# A minibinder on a Prevotellaceae LytTr domain

The binder covers a stretch of strands and adjoining loops on a LytTr DNA-binding domain protein from Prevotellaceae. This surface mixes nonpolar side chains with exposed arginines and lysines, and the 79-residue binder meets it mainly through its third and fourth helices, which lead into an acidic tail.

Target: MQSKYILSSQSTKVMEPNENARRIETIRKDRFIYVNSDYKLVQICLDDILFIMGQKDYVRFFLDGGKKSVLCLMNMKKLEEFLPHEEFKRVHRSYIVNMAKVRLIDRFRLAFGDTFIPISDTYKEEIQDYIDAHTLQ

Starting binder: MSKEEKVEILKELLRELFESRRMRRLARNYKIYFALQDLLFDLAEELGLEDAFDELFDFLFELFEEFDDDDDDDDDYFQ

In silico complex, binder last:
């Protein structure tokens, strides 16, 4: 038996650092992901995502344009790693926000219509730096 | 009344609210949950509890998660 079959099987089960970096760049370039929701692969366009709410072992994507939210078995840490950091910011242990979709910020809350997402103290400095970098004085 | 006492009163009010199975079912509607979150923010601000926002929001979210898992679609609660 060729040892390369064993290495190939092991490589498939272990996430390679190069594979993660390539996947991150693919998502950044192509601007969509597929997620497993209710045993189906659902395509989510990054530009449709308003924010993401963590619910124990699940995340819920809240989408622009009145679209139904998408519930997916995934952890917030993985999602934070793979989404483009230029606009997707973790603002709370329970929330990742597409900052490109935030039209109003008030007293460390990010507004999406009538819904406000709080920024926890842990993330306030990073989010303030982001706000400052985009603020014209 | 101290800020710590006010925080504990708010937590107790939230806990009592979520003891109602009807309220827990309503809060599964994310518009209602986000409205509760916004009302808590306004109330905490009015009470001068800005330094406790994280604590209060975390408590509300833990109630939401705790009872969401325990609130199966059991016909016993809708009889």
């Amino acid at each position: 038996m060729q040892s390369k079959y064993i290495l190939s099987s092991q490589s498939t089960k272990v996430m390679e650092p190069n594979e993660n970096a390539r996947r991150i760049e693919t998502i950044r370039k192509d601007r969509f992901i597929y997620v497993n929701s209710d045993y189906k692969l659902v395509q989510i366009c990054l530009d449709d995502i308003l924010f993401i709410m963590g619910q124990k072992d699940y995340v819920r994507f809240f989408l622009d344009g009145g679209k139904k939210s998408v519930l997916c078995l995934m952890n917030m840490k993985k999602l934070e790693e793979f989404l483009p950091h230029e606009e997707f910011k973790r603002v709370h242990r329970s929330y990742i926000v597409n900052m490109a979709k935030v039209r109003l910020i008030d007293r460390f809350r990010l507004a999406f219509g009538d819904t406000f997402i709080p920024i926890s103290d842990t993330y306030k400095e990073e989010i303030q730096d982001y706000i400052d970098a985009h603020t014209l004085q | 009344m101290s800020k710590e006492e006010k925080v504990e009163i708010l937590k107790e009010l939230l806990r009592e609210l979520f003891e109602s199975r009807r309220m827990r079912r309503l809060a599964r509607n994310y518009k209602i949950y986000f409205a509760l979150q916004d009302l808590l923010f306004d109330l905490a601000e009015e009470l001068g509890l800005e330094d406790a926002f994280d604590e209060l929001f975390d408590f509300l979210f833990e109630l939401f998660e705790e009872f969401d898992d325990d609130d199966d679609d059991d016909d016993d609660y809708f009889q």

Nothing here is measured: every structure and every effect on binding comes from computational prediction. Each mutant is built on, and compared with, the working design, meaning the best one so far.

## Helix 4 and the start of the tail

The first mutant changes aspartate 54 to glycine and glutamate 65 to glutamine. Binder Asp54 rests against target Ser120 and Asp121, hydrogen bonding to the latter's backbone, while binder Glu65 bonds to the backbone of target Lys56. Under these replacements, predicted affinity goes down. The complex has no reliable geometry, so new contacts cannot be read. Glycine removes a bonding side chain and may loosen the helix, but either replacement could be responsible.

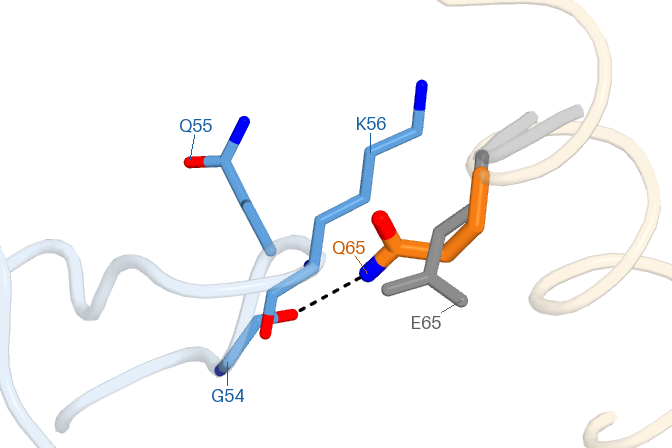
Glutamate 65 to glutamine near target Gly54, Gln55 and Lys56, with the old side chain gray, the new one orange and target residues blue. Each close-up shows one of several predicted models, with close polar atoms joined by dashes; the description keeps to bonds found in a majority of the models.

Next come aspartate 58 to glutamine and glutamate 62 to lysine. Both original residues form salt bridges with target Arg93, and Asp58 also hydrogen bonds to target His92. The pair is predicted to render the binder far less potent at binding. Again no dependable pose emerges. Removing one negative charge and reversing the other probably turns attraction to Arg93 into repulsion.

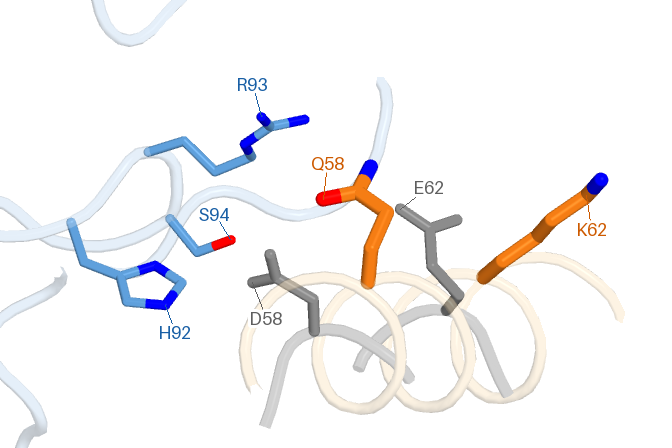
Aspartate 58 to glutamine and glutamate 62 to lysine, with target His92, Arg93 and Ser94.

The following mutant combines glutamate 65 to asparagine, aspartate 70 to proline and aspartate 72 to proline. Glu65 lies against target Lys56, and neither tail aspartate has a lasting partner. Once these are introduced, the modelled interaction strengthens, and this becomes the working design. Asn65 stays against Lys56, Pro70 settles on target Gln55, Tyr58 and Leu71, and Pro72 also meets Leu71. The backbone of binder Asp71 now bonds to target Arg60. Prolines plausibly stiffen the tail while supplying nonpolar surface, though no replacement is tested alone.

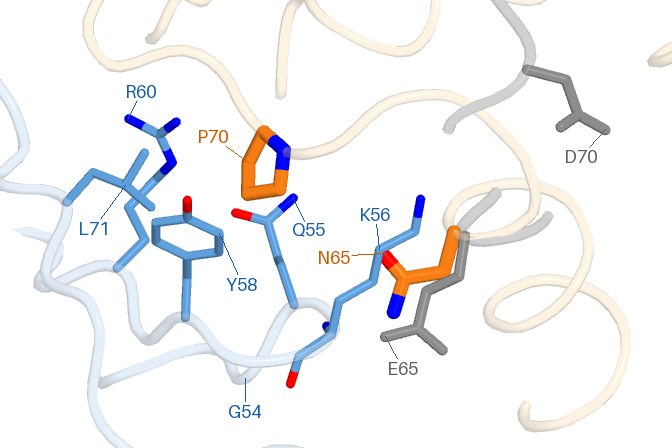
Glutamate 65 to asparagine and aspartate 70 to proline, with target residues including Gln55, Lys56, Tyr58 and Leu71.

Arginine 25 to lysine is paired with aspartate 68 to isoleucine. Arg25, in helix 2, makes no regular contact, and the backbone of Asp68 bonds to target Lys56. The computed change in binding is an increase, so both are carried forward. Lys25 remains off the interface and Ile68 only grazes Lys56, while binder Asn65 gains a bond to the Lys56 backbone. The replaced residues' own contacts do not explain the gain.

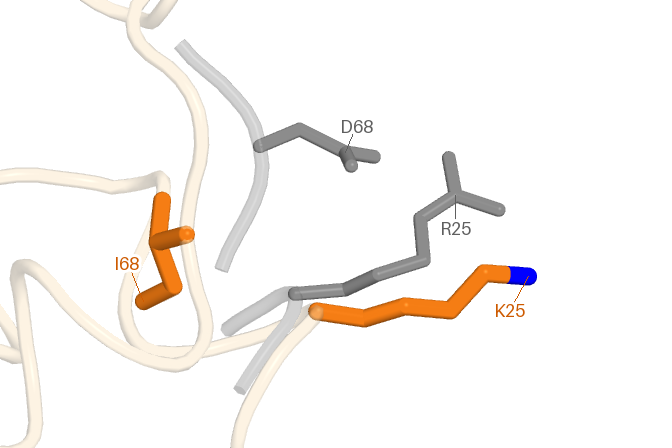
Aspartate 68 to isoleucine and arginine 25 to lysine, with the old binder laid onto the new pose and no target residue near enough to draw.

## Helix 3, helix 4 and the acidic tail

One mutant brings together glutamine 37 to phenylalanine, glutamate 45 to threonine and asparagine 65 to valine. Gln37 bonds to the backbone of target Phe116, Glu45 pairs with target Arg107, and Asn65 bonds to target Lys56. Predicted engagement of the target wanes sharply. Phe37 lies on target Phe116 and Pro118 without the hydrogen bond, Thr45 hardly reaches Arg107, and Val65 holds Lys56 with only its backbone bonding. Nonpolar contact seems a poor substitute for these polar links.

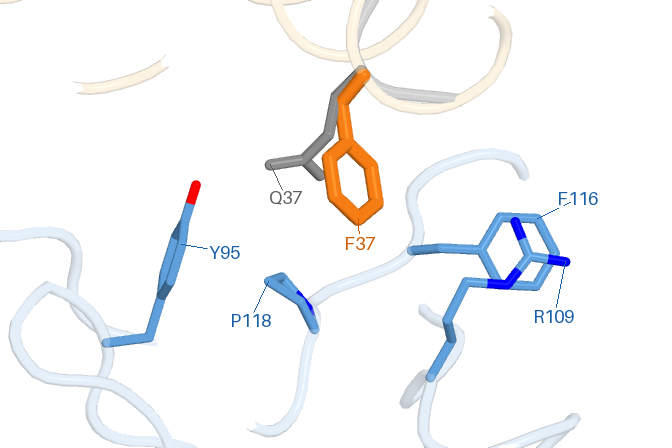
Glutamine 37 to phenylalanine, with target Tyr95, Arg109, Phe116 and Pro118.

Tyrosine 30 to aspartate comes with aspartate 74 to glutamine. Tyr30 covers target Met53, Arg60 and Phe62 and hydrogen bonds to Gln55 and Arg60; Asp74 forms a salt bridge with the same arginine. Given these replacements, the binder is expected to bind worse. Asp30 takes over the salt bridge and still touches Phe62, but loses Met53 and Gln55, while Gln74 merely leans on Arg60. The relocated charge pair apparently fails to cover the losses.

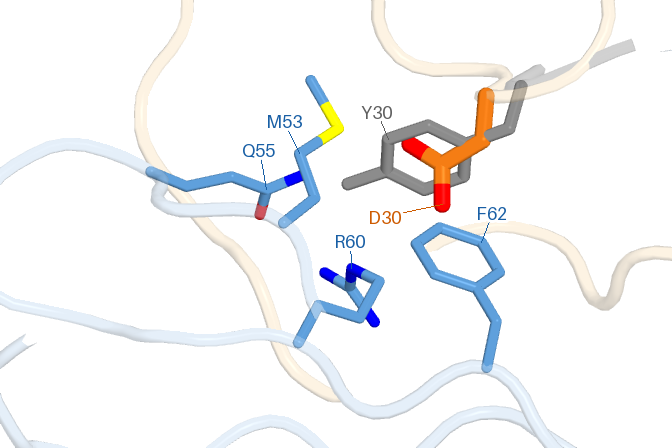
Tyrosine 30 to aspartate, with target Met53, Gln55, Arg60 and Phe62.

The next replacements are glutamate 45 to serine and aspartate 76 to histidine. Glu45 pairs with target Arg107, and Asp76 skims target Lys67, Lys68 and Ser69. Under this pair, computed affinity holds about steady, and the working design stays. Neither new residue keeps a contact. The tail adjusts: binder Asp75 meets Lys68 and Ser69, and binder Asp74 trades its salt bridge to target Arg60 for a backbone bond. The Glu45 bridge looks dispensable, which shifts suspicion in the earlier threonine mutant toward positions 37 and 65.

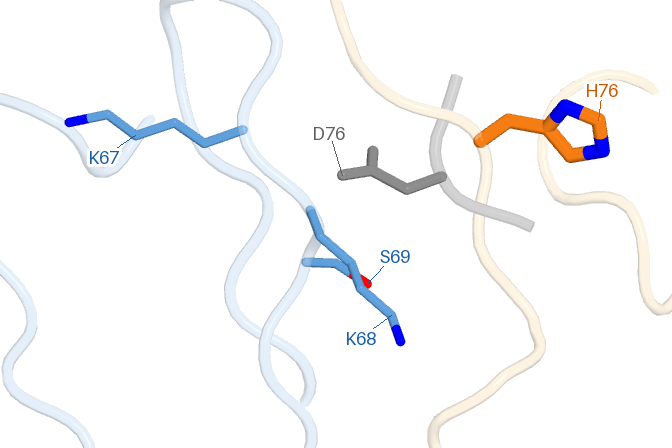
Aspartate 76 to histidine, with target Lys67, Lys68 and Ser69.

Aspartate 54 to leucine is tried with aspartate 71 to glutamine. Asp54 bonds to the backbone of target Asp121 despite their like charges, and Asp71 holds target Arg60 through its own backbone. These replacements may render the binder less potent, by prediction. Gln71 keeps its bond. Leu54 lies on target Pro118 and Ser120 but leaves Asp121, and binder Asn65 loses side-chain contact with target Lys56. Neither leucine nor glycine can supply the Asp54 hydrogen bond, which may outweigh the repulsion.

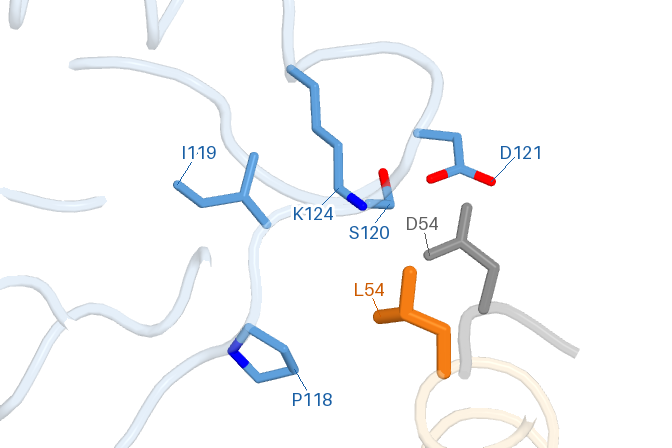
Aspartate 54 to leucine, with target Pro118, Ile119, Ser120, Asp121 and Lys124.

## The aromatic contacts and their neighbours

This mutant carries tyrosine 30 to phenylalanine, phenylalanine 64 to isoleucine and asparagine 65 to aspartate. Tyr30 bonds to target Gln55 and Arg60, Phe64 covers target Met53 and Gln55, and Asn65 holds target Lys56. Once they are introduced, the predicted interaction weakens greatly. Phe30, lacking the hydroxyl, touches only target Phe62, and Ile64 falls out of contact, although Asp65 stays on Lys56. The tail prolines also lose some packing. Thinner coverage around Gln55 is a likely cause.

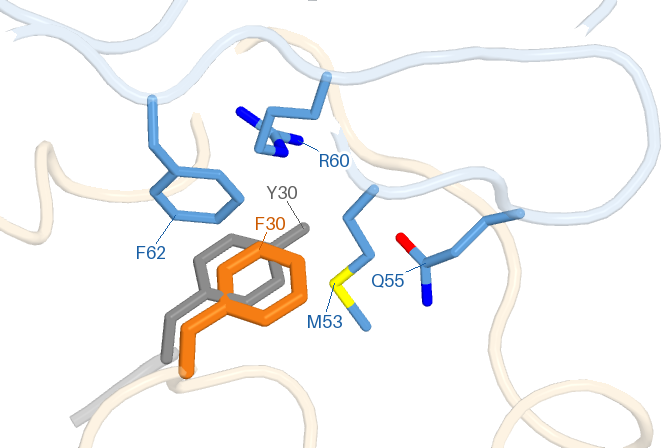
Tyrosine 30 to phenylalanine, with target Met53, Gln55, Arg60 and Phe62.

Phenylalanine 61 to tyrosine now accompanies aspartate 71 to glutamine. Phe61 sits on target Met53 and Ser94, and the Asp71 backbone bonds to target Arg60. The computed change in binding is essentially none, and neither is kept. Tyr61 gives up Met53 but reaches target Arg93 and bonds to the target Gly54 backbone, perhaps an even trade. Gln71 again preserves its bond, and its apparent tolerance points to Leu54 as the earlier liability.

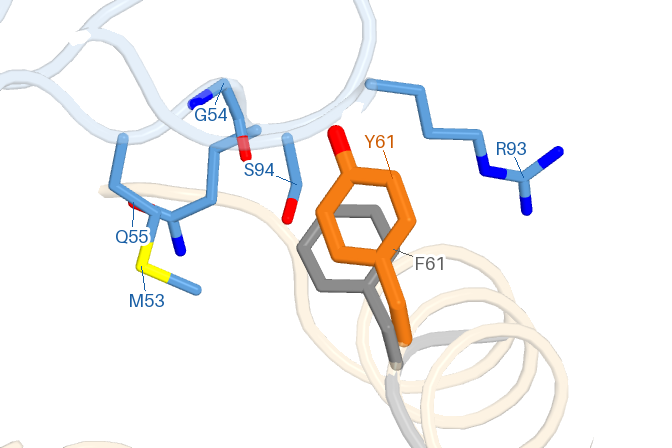
Phenylalanine 61 to tyrosine, with target Met53, Gly54, Gln55, Arg93 and Ser94.

In helix 3, glutamine 37 to arginine joins phenylalanine 41 to glutamate. Gln37 contacts target Phe116 and Pro118, while Phe41 lies against target Arg107 and Arg109. Modelled engagement wanes steeply, and the binder finds no trustworthy placement. Arg37 would add positive charge near those arginines, and Glu41, though opposite to them in charge, lacks a flat ring for them to rest on. Either could matter.

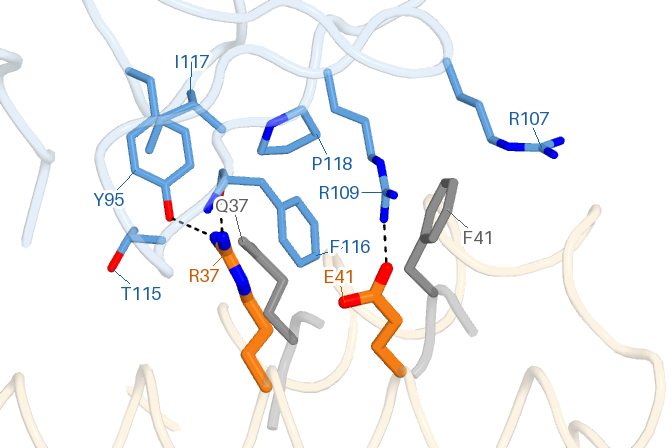
Glutamine 37 to arginine and phenylalanine 41 to glutamate, with target residues including Arg107, Arg109, Phe116 and Pro118.

Back in helix 4, the replacements are phenylalanine 61 to methionine and glutamate 62 to aspartate. Phe61 touches target Met53 and Ser94, and Glu62 pairs with target Arg93. Given both, the binder is expected to bind better, and this becomes the working design. Met61 keeps those neighbours and adds target Tyr95, Asp62 preserves the salt bridge, and binder Asp73 gains one to target Lys68. Flexible methionine may fit here more closely than either ring, though Asp62 could share the credit.

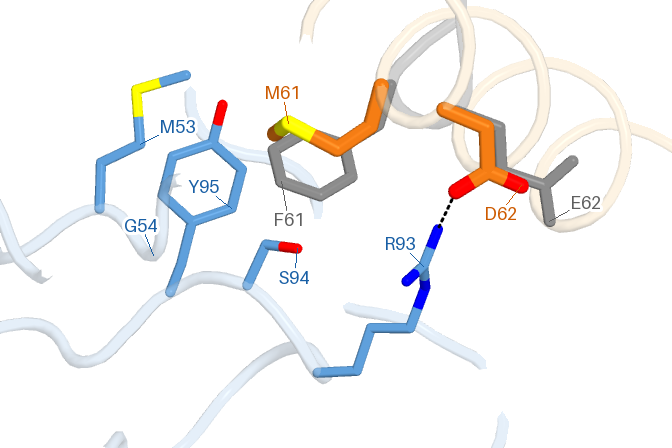
Phenylalanine 61 to methionine and glutamate 62 to aspartate, with target Met53, Gly54, Arg93, Ser94 and Tyr95.

## The face of helix 3 and the binder's periphery

Tyrosine 30 to asparagine is combined with aspartate 38 to asparagine. Tyr30 spans target Met53, Gln55, Arg60 and Phe62, and binder Asp38 pairs with target Arg109. Under these replacements, predicted affinity holds roughly steady, and the working design is unchanged. Asn38 bonds instead to the backbone of target Asp114. Asn30 still touches Phe62 and keeps the hydrogen bond to Gln55, which Asp30 and Phe30 both lack, suggesting that this bond matters more than the ring.

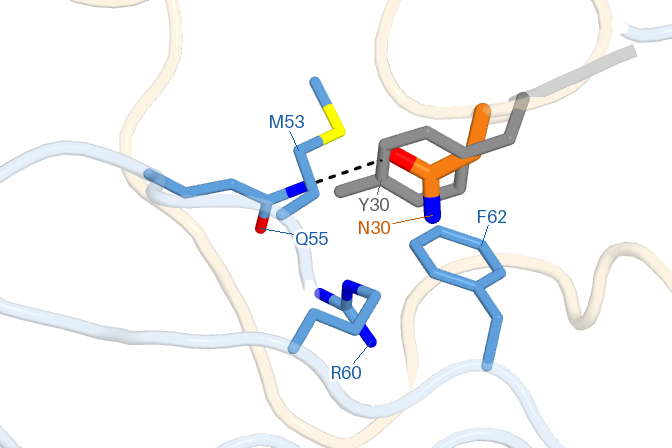
Tyrosine 30 to asparagine, with target Met53, Gln55, Arg60 and Phe62.

Another mutant has phenylalanine 67 to tyrosine and tyrosine 77 to asparagine. Phe67 has no consistent target partner, and Tyr77 just brushes target Gly66. The pair is predicted to leave the binder about equally potent and is not retained. Neither new side chain settles on the target, so both positions probably contribute little.

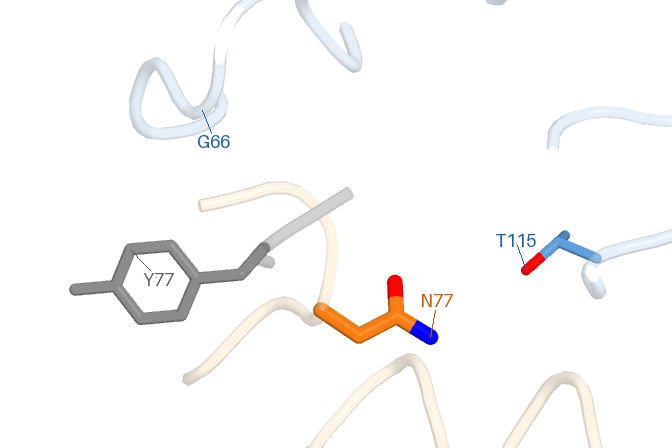
Tyrosine 77 to asparagine, with target Gly66 and Thr115.

Phenylalanine 41 to valine goes with aspartate 74 to alanine. Phe41 rests on target Arg107 and Arg109, and Asp74 pairs with target Arg60. Once these are introduced, the computed interaction weakens markedly. Val41 reaches only Arg109, and Ala74 makes glancing contact with target Arg60 and Lys68. Because the Asp74 bridge has lapsed before without evident cost, the missing ring is the likelier cause, though it is not isolated.

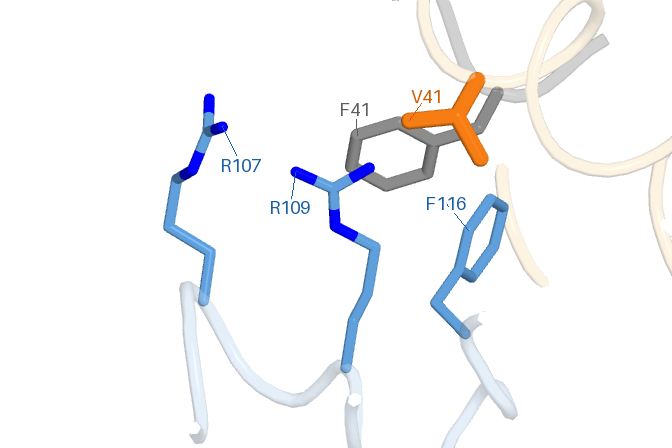
Phenylalanine 41 to valine, with target Arg107, Arg109 and Phe116.

Arginine 21 to glutamate is tested alongside tyrosine 30 to asparagine and tyrosine 77 to asparagine. Arg21 is off the interface, Tyr30 bonds to target Gln55 and Arg60, and Tyr77 grazes target Gly66. The predicted change in binding is negligible, so the working design stands. Glu21 and Asn77 find no stable partners, and Asn30 again holds target Gln55 and Phe62, consistent with a small neutral amide sufficing there.

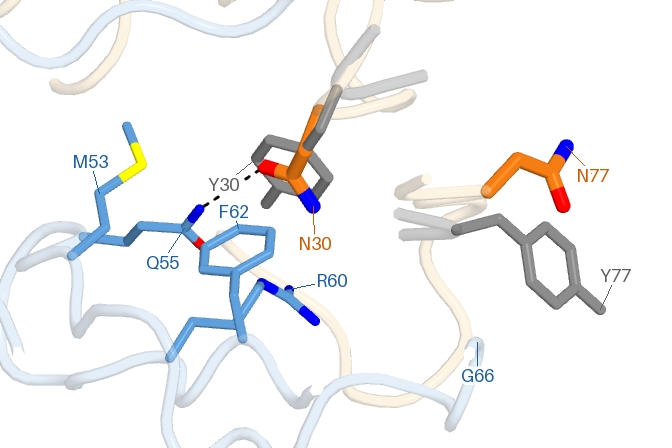
Tyrosine 30 to asparagine and tyrosine 77 to asparagine, with target Met53, Gln55, Arg60, Phe62 and Gly66.

## What the target asks of a binder

The best design overall carries Lys25, Met61, Asp62, Asn65, Ile68, Pro70 and Pro72. It is predicted to bind far better than the starting binder, with a confidently modelled interface.

Final binder: MSKEEKVEILKELLRELFESRRMRKLARNYKIYFALQDLLFDLAEELGLEDAFDELFDFLMDLFNEFIDPDPDDDDYFQ

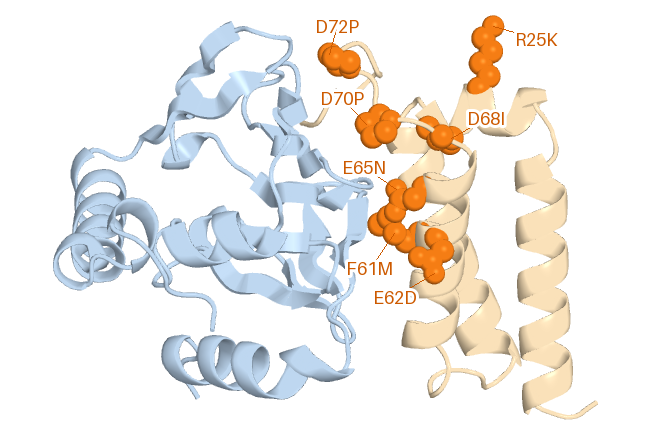
The whole final complex, with the target pale blue, the binder pale orange and side chains that differ from the start as orange spheres.

Replacements always come in groups here, so advice on single positions is inference. On helix 3, the predictions favor tyrosine or asparagine at 30 to bond with target Gln55, glutamine at 37 for the target Phe116 backbone, and phenylalanine at 41 against target Arg107 and Arg109. Binder Phe34, never varied, covers the nonpolar patch around target Phe51 and Phe62.

On helix 4, they favor aspartate at 54 for the target Asp121 backbone, acids at 58 and 62 for target Arg93, methionine at 61 and phenylalanine at 64 over target Met53, and asparagine at 65 beside target Lys56. In the tail, they favor prolines at 70 and 72 near target Leu71, followed by aspartates facing target Lys68 and Arg60.

Binder positions 21, 38, 45, 67, 71, 76 and 77 appear tolerant of the changes tried. The predictions argue against positive charge facing target Arg93, shrinking the rings at 41 or 64, and giving up the side-chain hydrogen bonds at 30, 37 or 54 for nonpolar contact.